# Variants of a nanobody against Lachnospiraceae Hsp90

The target was the molecular chaperone Hsp90 from Lachnospiraceae, or possibly one domain of it. Its site was a surface of helices and loops, with an acidic patch beside a group of aromatic and small nonpolar side chains.

Target sequence: MTREALKQEVERFLEAYSLCPEGKAAAQAYLEAFGTEHEQEKAKALIQEIKEDIIGIDDLIAFAESEAGKAFFGEEGAKNTAAAAKEAKAKGEDTCICPACQSGKILLANEREIIG

Starting nanobody, 119 residues: QVQLQESGGGLVQPGGSLRLSCAASGFTSRFYVMSWVRQAPGEGREWVSTIGWFEGGIYYADSVKGRFTIARDNVKNTLYLLMDSLKSDDTAVYYCARRDLKKGGTEYWGQGTQVTVSS

Predicted complex (target, then binder):
């Protein structure tokens, strides 16, 4: 992906409803530093943050099937989440299907390009 | 090494208020949910409220919605349950529970704190 396309992906990552506060802060810092002498530093910090934030597909399934997950999503929501995650896994997905993790996966796949 | 410790339970009159606290220590994962779970004598466990890792990831059981507020102080590593308009049906042992999402989904439970709503 181009450097500008990766910037747009960081904007999508920032807008993901499932993004933790630390992930929001790292994305904002990168975008503020874009085109400045600090861009590479913030890109490295963002990539490290994403590596810490990514949830695996099996962890999502286990959570959705747990009592805590049923309480968090509601019973119907947890059932639907587990089914969607299992379907995605059967098609080869290894990462949580939420917006933050999907966008984070794209950014990690382009780590060399974004860090420079 | 990891520990959850509840406090703030007690005896209160119907219509009264209580604030429960759960001090968390030794945890390093950021991807978790924390819950207040209550159990009355002879009954099953009820998850009354859960708070997650992202903004707006807060859930309440219908039985407490509008009366209870869950809150977390990340500086103090403390979970709260603010209970208003208490009813006799709220009498139970209240447990603080944590589930980490990563590394096999480990669950941790506190010892519980008794809440009694009695006239």
């Amino acid at each position: 992906m181009t450097r500008e396309a990766l910037k747009q992906e960081v904007e999508r990552f920032l807008e993901a409803y499932s993004l933790c506060p630390e992930g929001k802060a790292a994305a904002q810092a990168y975008l503020e530093a874009f085109g400045t002498e600090h861009e590479q530093e913030k890109a490295k910090a963002l990539i490290q943050e994403i590596k810490e934030d990514i949830i695996g597909i099996d962890d999502l399934i286990a959570f959705a099937e747990s009592e805590a997950g049923k309480a968090f999503f509601g019973e119907e929501g947890a059932k639907n989440t587990a089914a969607a995650a299992k379907e995605a896994k059967a098609k080869g997905e290894d990462t949580c299907i939420c917006p933050a993790c999907q966008s984070g996966k794209i950014l990690l796949a382009n780590e060399r390009e974004i860090i420079g | 090494q990891v520990q959850l410790q509840e406090s703030g339970g007690g005896l209160v009159q119907p219509g009264g208020s209580l604030r429960l606290s759960c001090a968390a220590s030794g945890f390093t994962s950021r991807f978790y949910v924390m819950s207040w779970v209550r159990q009355a004598p002879g009954e099953g466990r009820e998850w009354v409220s859960t708070i997650g890792w992202f903004e707006g990831g807060i859930y309440y059981a219908d039985s407490v919605k509008g009366r209870f507020t869950i809150a977390r102080d990340n500086v103090k590593n403390t979970l709260y349950l603010l209970m208003d308009s208490l009813k006799s049906d709220d009498t139970a042992v209240y447990y603080c529970a944590r589930r980490d999402l990563k590394k096999g989904g480990t669950e941790y439970w506190g010892q519980g704190t008794q809440v009694t709503v009695s006239s």

Binding was never measured; all structures and outcomes here were computational predictions. Numbering runs sequentially along each chain and follows no antibody scheme. Every replacement was in the binder, and each mutant was compared with its parent sequence, the best design up to that point.

## CDR2, CDR3 and their target partners

The mutant with tyrosine in place of Glu55 was predicted to bind far worse. In the parent sequence, this CDR2 glutamate formed a salt bridge with target Lys24. The mutant could not be placed reliably on the target, plausibly because a neutral ring cannot supply that charge pairing.

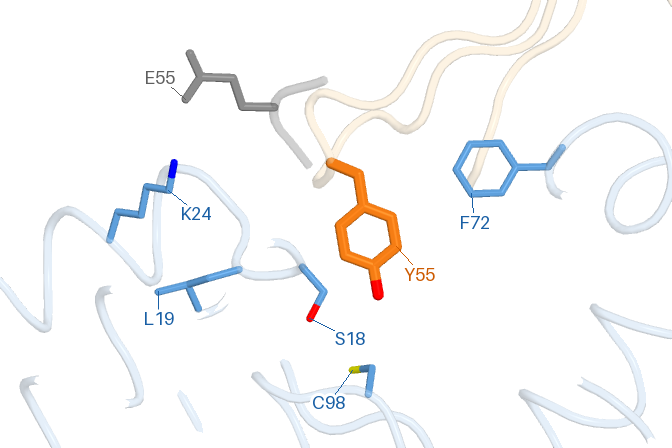
Tyrosine (orange) in place of Glu55 (gray), laid onto the parent's pose, with target Ser18, Lys24 and Phe72 in blue. Dashes in these pictures mark polar contacts in a single prediction; the description keeps to bonds found in a majority of the models.

With methionine in place of Phe54, valine in place of Leu101 and histidine in place of Lys102, predicted affinity went sharply down. Phe54 in CDR2 had rested against target Tyr17, Ser18 and Phe72. In CDR3, Leu101 had met target Phe63, and Lys102 had hydrogen-bonded to the backbone of target Glu52 and Ile54. No dependable complex emerged, and the effects of the replacements could not be separated.

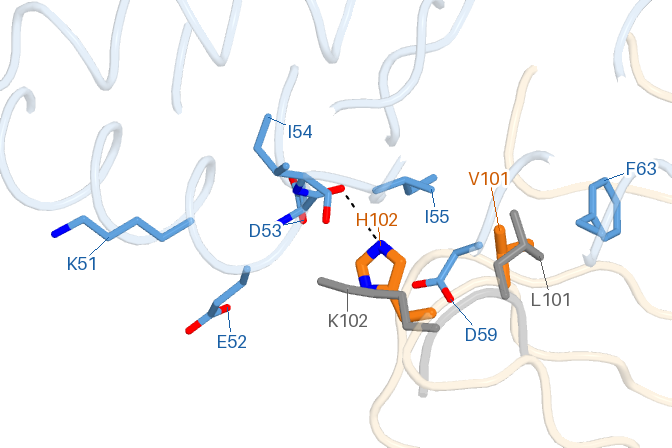
Histidine in place of Lys102 and valine in place of Leu101, near target Glu52, Ile54 and Phe63.

Next to the parent sequence, the mutant with aspartate in place of Lys103 was expected to bind about equally well. This CDR3 lysine had only grazed target Asp59. The aspartate and its neighbour Gly104 both made backbone hydrogen bonds to that residue, while binder Arg30 lost its salt bridge to target Asp53. Backbone bonding need not depend on the side chain, which may explain why the charge reversal was tolerated. The parent sequence was kept.

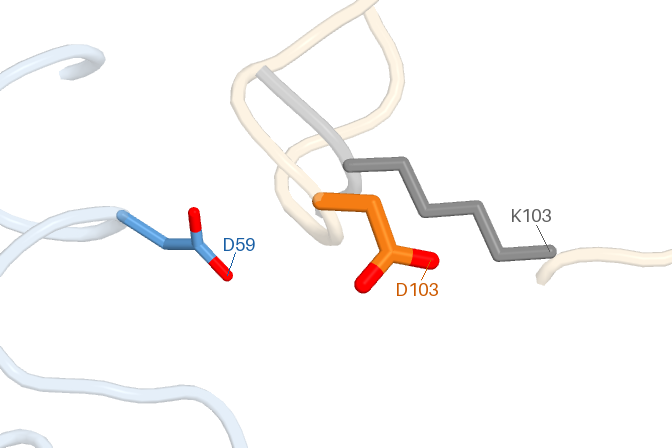
Aspartate in place of Lys103, beside target Asp59.

Aspartate in place of Thr50, glutamate in place of Lys103 and arginine in place of Glu107 were together computed to be strongly affinity-reducing. Thr50 in CDR2 had lain against target Phe72, whereas the two CDR3 residues only brushed target Asp59 and Ser66, respectively. A carboxylate beside a phenyl ring was a reasonable suspect, but it was not tested alone, and the mutant's position was uncertain.

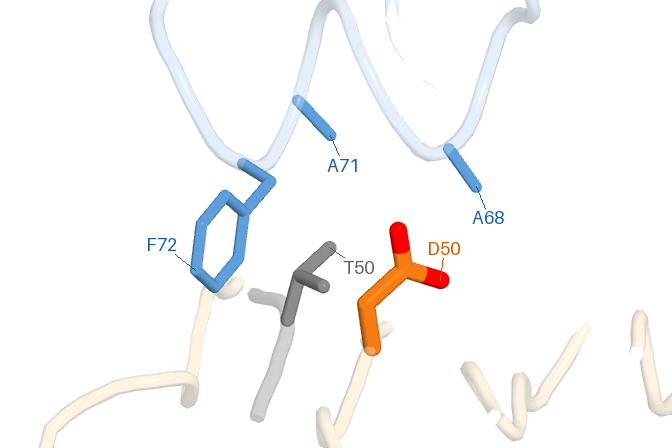
Aspartate in place of Thr50, near target Ala68, Ala71 and Phe72.

The mutant with methionine in place of Thr50 was predicted to bind about as well as the parent sequence. The longer, nonpolar side chain still met target Phe72 and also reached Ala68 and Ala71, and binder Lys103 and Gly104 gained backbone hydrogen bonds to target Asp59. However, binder Tyr59 came away from target Phe72, and binder Arg99 from target Ala68. Gains and losses apparently cancelled, and methionine was not carried forward.

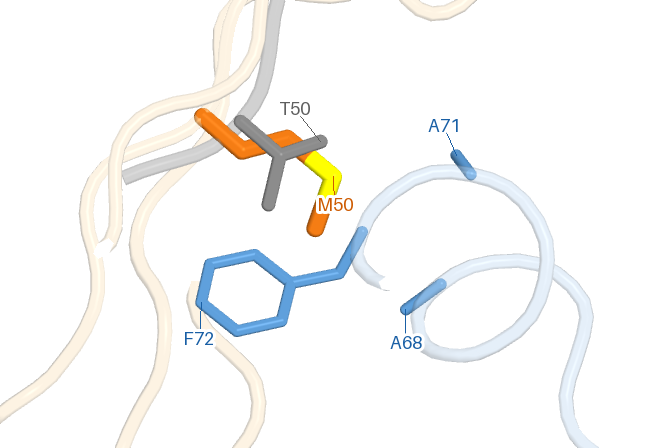
Methionine in place of Thr50, near target Ala68, Ala71 and Phe72.

## Across the acidic patch and the aromatic face

With asparagine in place of both Phe31 and Val33, and methionine in place of Arg99, computed affinity fell steeply. In CDR1, Phe31 had covered target Cys20, Asp53 and Ile55, and Val33 had touched target Phe63 and Phe72. Arg99 in CDR3 had run along target Phe63, Ser66 and Ala68, hydrogen-bonding to the serine. Loss of nonpolar surface in CDR1 may have contributed, though there was no trustworthy structure to inspect.

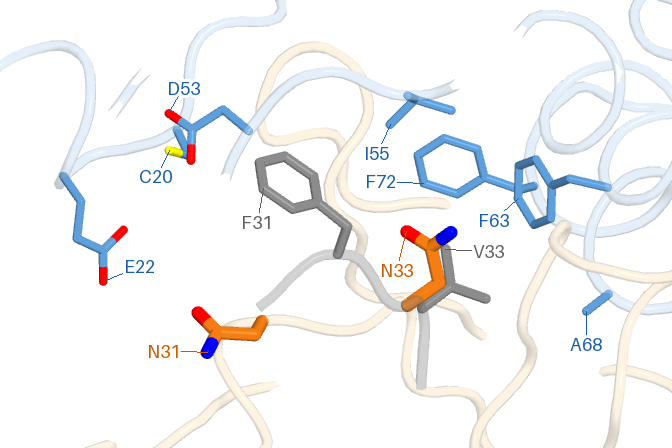
Asparagine in place of Phe31 and Val33, laid onto the parent's pose, near target Asp53, Ile55, Phe63 and Phe72.

Compared with the parent sequence, the mutant with histidine in place of Phe31, methionine in place of Arg99 and phenylalanine in place of Leu101 was modelled as binding far worse. Both CDR3 replacements altered residues that had contacted target Phe63, while the histidine put a more polar ring where Phe31 had met target Ile55. The binding geometry was unresolved, and no single replacement could be blamed.

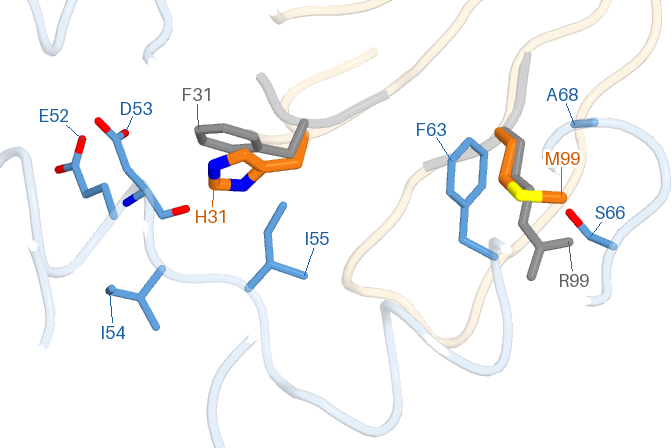
Histidine in place of Phe31 and methionine in place of Arg99, laid onto the parent's pose, near target Asp53, Ile55, Phe63 and Ser66.

Asparagine in place of Arg30, tryptophan in place of Gly52 and tyrosine in place of Phe54 made an affinity-reducing set in the prediction, and the nanobody sat differently. Arg30 in CDR1 had formed salt bridges with target Glu22, Glu49, Glu52 and Asp53; asparagine instead touched target Pro21 and made a backbone hydrogen bond to Glu22. Gly52 in CDR2 had scarcely reached target Phe72, whereas tryptophan lay against target Leu60, Phe73 and Thr81. Binder Tyr54 found no steady partner. The new packing apparently did not repay what was lost.

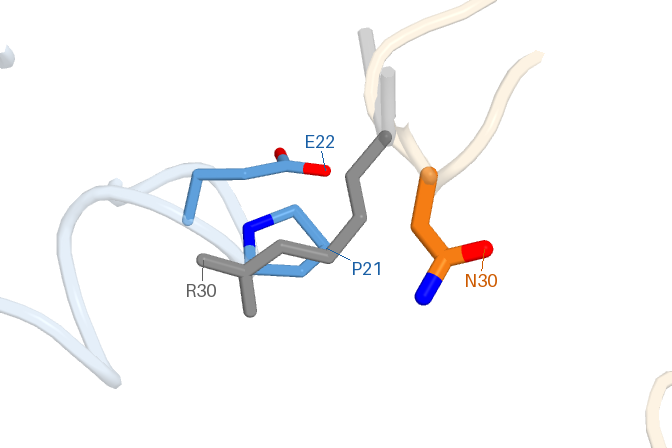
Asparagine in place of Arg30, with the parent laid onto the new pose, near target Pro21 and Glu22.

The mutant with tryptophan in place of Thr50, phenylalanine in place of Trp53 and isoleucine in place of Phe54 was predicted to bind far worse. Each original residue had contacted target Phe72, and Trp53 had also met target Phe63 and hydrogen-bonded to the backbone of Ser18. Phenylalanine lacks the indole's hydrogen-bond donor, but so much of CDR2 changed that this was only one possible reason why no convincing complex formed.

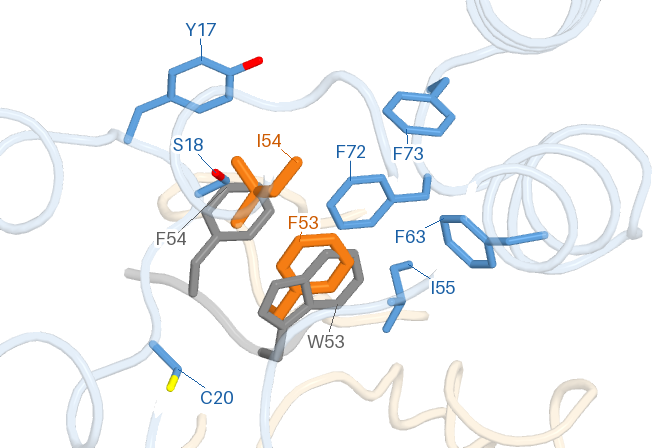
Isoleucine in place of Phe54 and phenylalanine in place of Trp53, near target Tyr17, Ser18, Phe63 and Phe72.

## Around target Phe63 and Phe72

Aspartate in place of Leu101 sent predicted affinity sharply down. The leucine had leaned on target Phe63, and the mutant had no well-defined position. Burying a carboxylate against that ring would cost it its water without offering a countercharge, a likely reason for the loss.

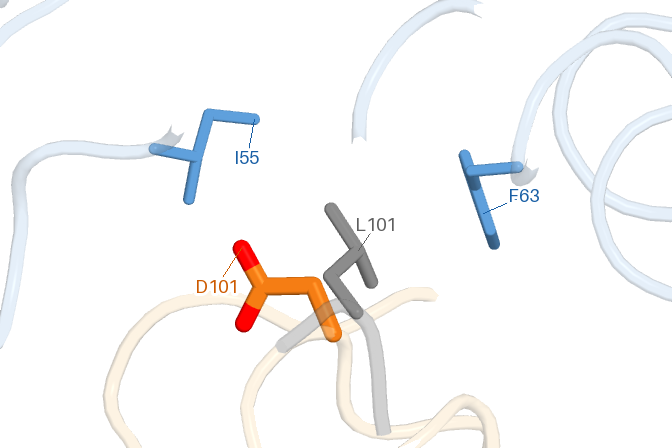
Aspartate in place of Leu101, near target Ile55 and Phe63.

Beside the parent sequence, the mutant with threonine in place of Arg30, tyrosine in place of Phe54 and histidine in place of Leu101 was expected to bind far worse. It removed the charge that had paired with the acidic patch, added a hydroxyl near target Tyr17 and gave target Phe63 a more polar neighbour. The modelled complex was too uncertain to show which mattered most.

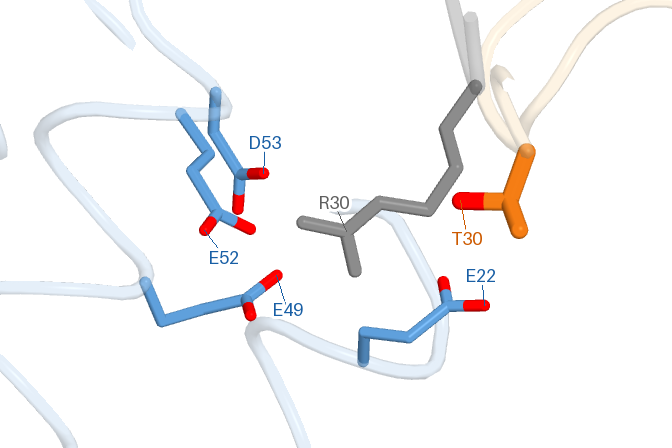
Threonine in place of Arg30, laid onto the parent's pose, near target Glu22, Glu49, Glu52 and Asp53.

Tyrosine in place of Phe54, proline in place of Gly57 and tyrosine in place of Arg99 were jointly predicted to be strongly affinity-reducing. Phe54 had lain on target Tyr17, Ser18 and Phe72, Gly57 had just skimmed Phe72, and Arg99 had hydrogen-bonded to target Ser66. Proline restricts the backbone and might have distorted CDR2, but without a reliable structure or a separate test this remained conjecture.

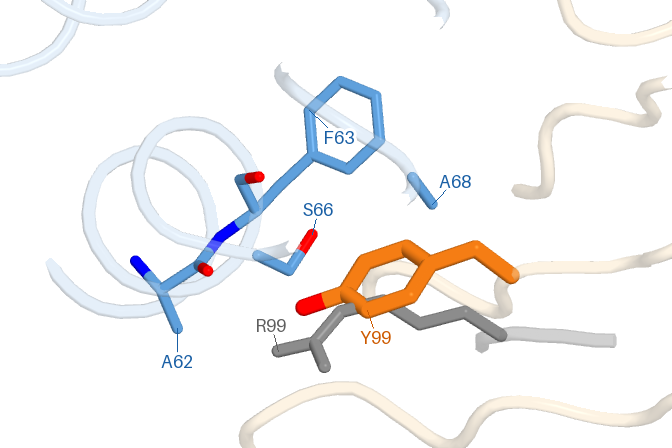
Tyrosine in place of Arg99, near target Phe63, Ser66 and Ala68.

The mutant with threonine in place of Arg99 was computed to bind far worse. Its placement was unclear, but a short, branched side chain probably could not span target Phe63, Ser66 and Ala68 as arginine had.

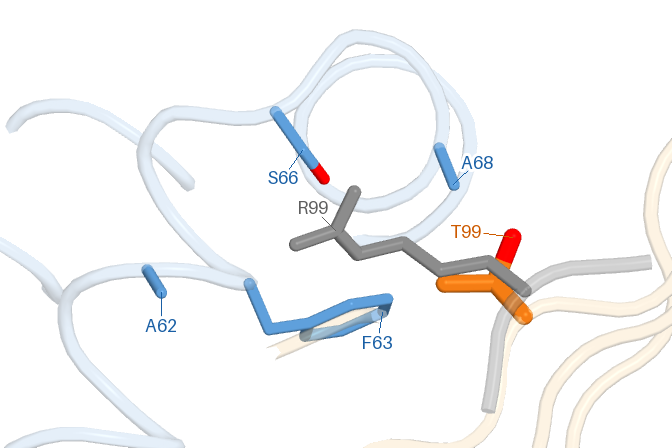
Threonine in place of Arg99, near target Phe63, Ser66 and Ala68.

With arginine in place of Gly52, predicted affinity dropped steeply, and no credible binding mode appeared. The glycine's faint contact with target Phe72 did not explain so large an effect. Since the mutant carrying tryptophan here had shifted its pose, there may have been little room for a bulky side chain.

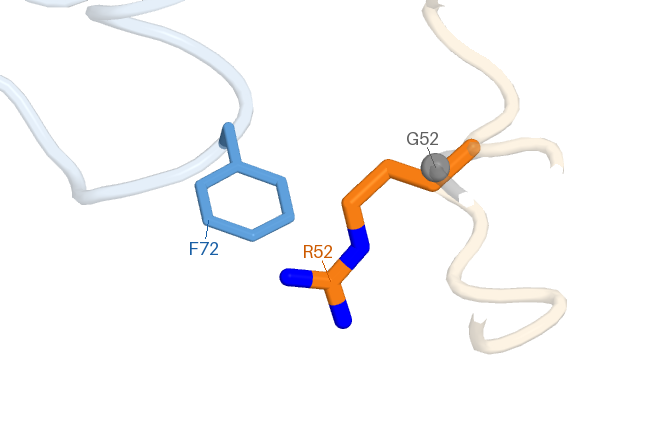
Arginine in place of Gly52, beside target Phe72.

## The target loops around Asp53 and Tyr17

Next to the parent sequence, the mutant with lysine in place of Phe31 was predicted to bind far better. Lysine gave up the ring's contact with target Cys20, still lay along Asp53 and Ile55, and added a hydrogen bond to the Asp53 backbone. Binder Arg30 also gained packing against target Cys20, Glu49 and Glu52. Lysine probably suited this border because its methylenes could cover the isoleucine while its positive tip complemented the acidic patch. This mutant became the parent sequence.

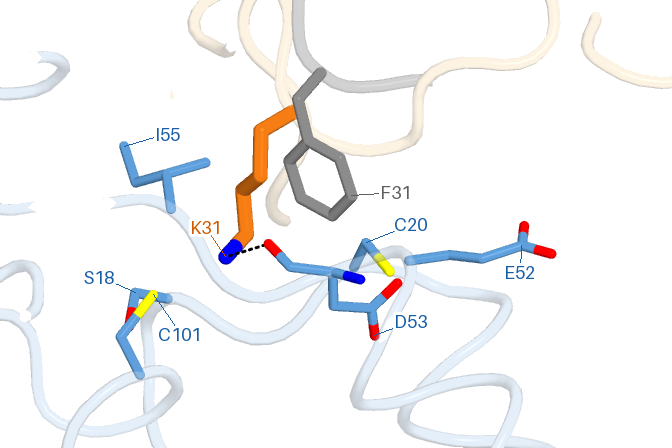
Lysine in place of Phe31, near target Cys20, Glu52, Asp53 and Ile55.

Tyrosine in place of both Phe54 and Arg99, with aspartate in place of Lys103, was computed to be affinity-enhancing. Each kept its predecessor's partners on the target: Tyr17, Ser18 and Phe72 for Tyr54; Phe63, Ser66 and Ala68 for Tyr99; and Asp59 for Asp103, through a backbone hydrogen bond already present in this parent. Binder Lys102 lost its hydrogen bond to the backbone of target Glu52. These contacts did not explain the gain, and no replacement could be credited alone. All three were carried forward.

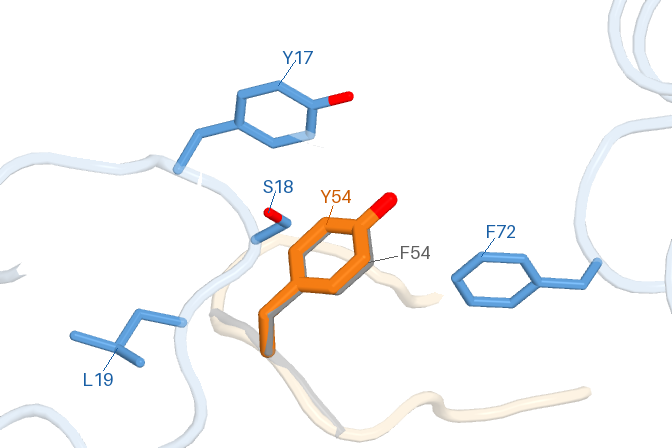
Tyrosine in place of Phe54, near target Tyr17, Ser18 and Phe72.

The mutant with isoleucine in place of Tyr54 was predicted to bind worse. Isoleucine still reached target Tyr17, Ser18 and Phe72, but binder Thr50 lost touch with Phe72. A flat ring probably fitted these aromatic neighbours better than a branched chain, and tyrosine was retained.

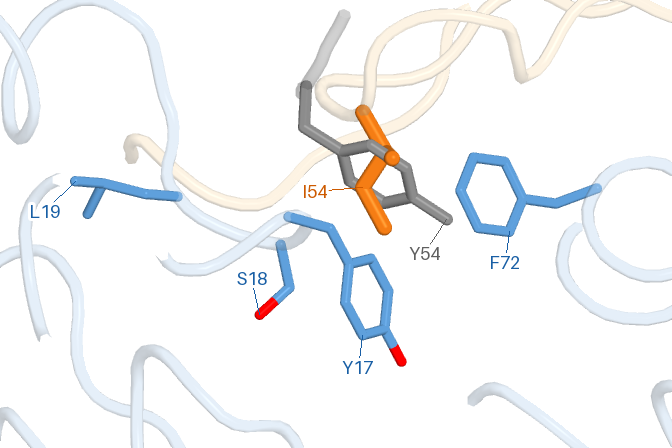
Isoleucine in place of Tyr54, near target Tyr17, Ser18 and Phe72.

## The interface as a whole

The best design of the series differed from the start by Lys31, Tyr54, Tyr99 and Asp103. It was predicted to bind far better than the starting nanobody, with a confidently modelled interface.

Final sequence: QVQLQESGGGLVQPGGSLRLSCAASGFTSRKYVMSWVRQAPGEGREWVSTIGWYEGGIYYADSVKGRFTIARDNVKNTLYLLMDSLKSDDTAVYYCARYDLKDGGTEYWGQGTQVTVSS

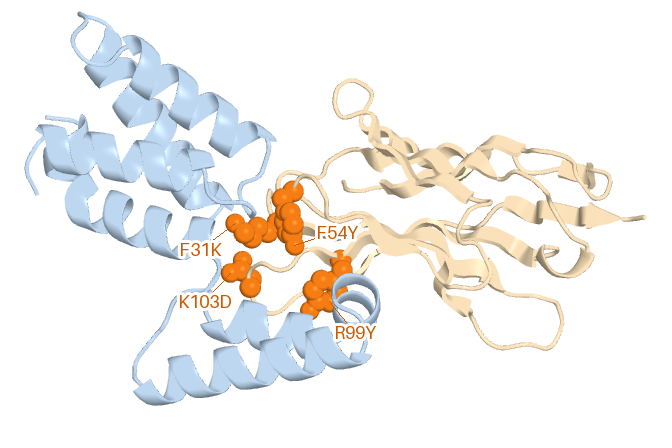
The final complex, with the target pale blue, the binder pale orange and the side chains that differ from the start as orange spheres.

The predictions favored a binder that met the target's acidic patch with long, positive side chains, Arg30 and Lys31, and paired Glu55 with target Lys24. Between these charged edges, they favored largely nonpolar cover for target Phe63 and Phe72, supplied by binder Val33, Thr50, Trp53, Tyr59 and Leu101, an aromatic ring at 54 and a long or aromatic side chain at 99. Binder positions 103 and 104 held target Asp59 through backbone hydrogen bonds, and 103 accepted either lysine or aspartate. The clearest things to avoid in the binder, by these predictions, were losing the acid at 55, shortening residue 99, putting a carboxylate at 101 and replacing Gly52 with a bulky side chain.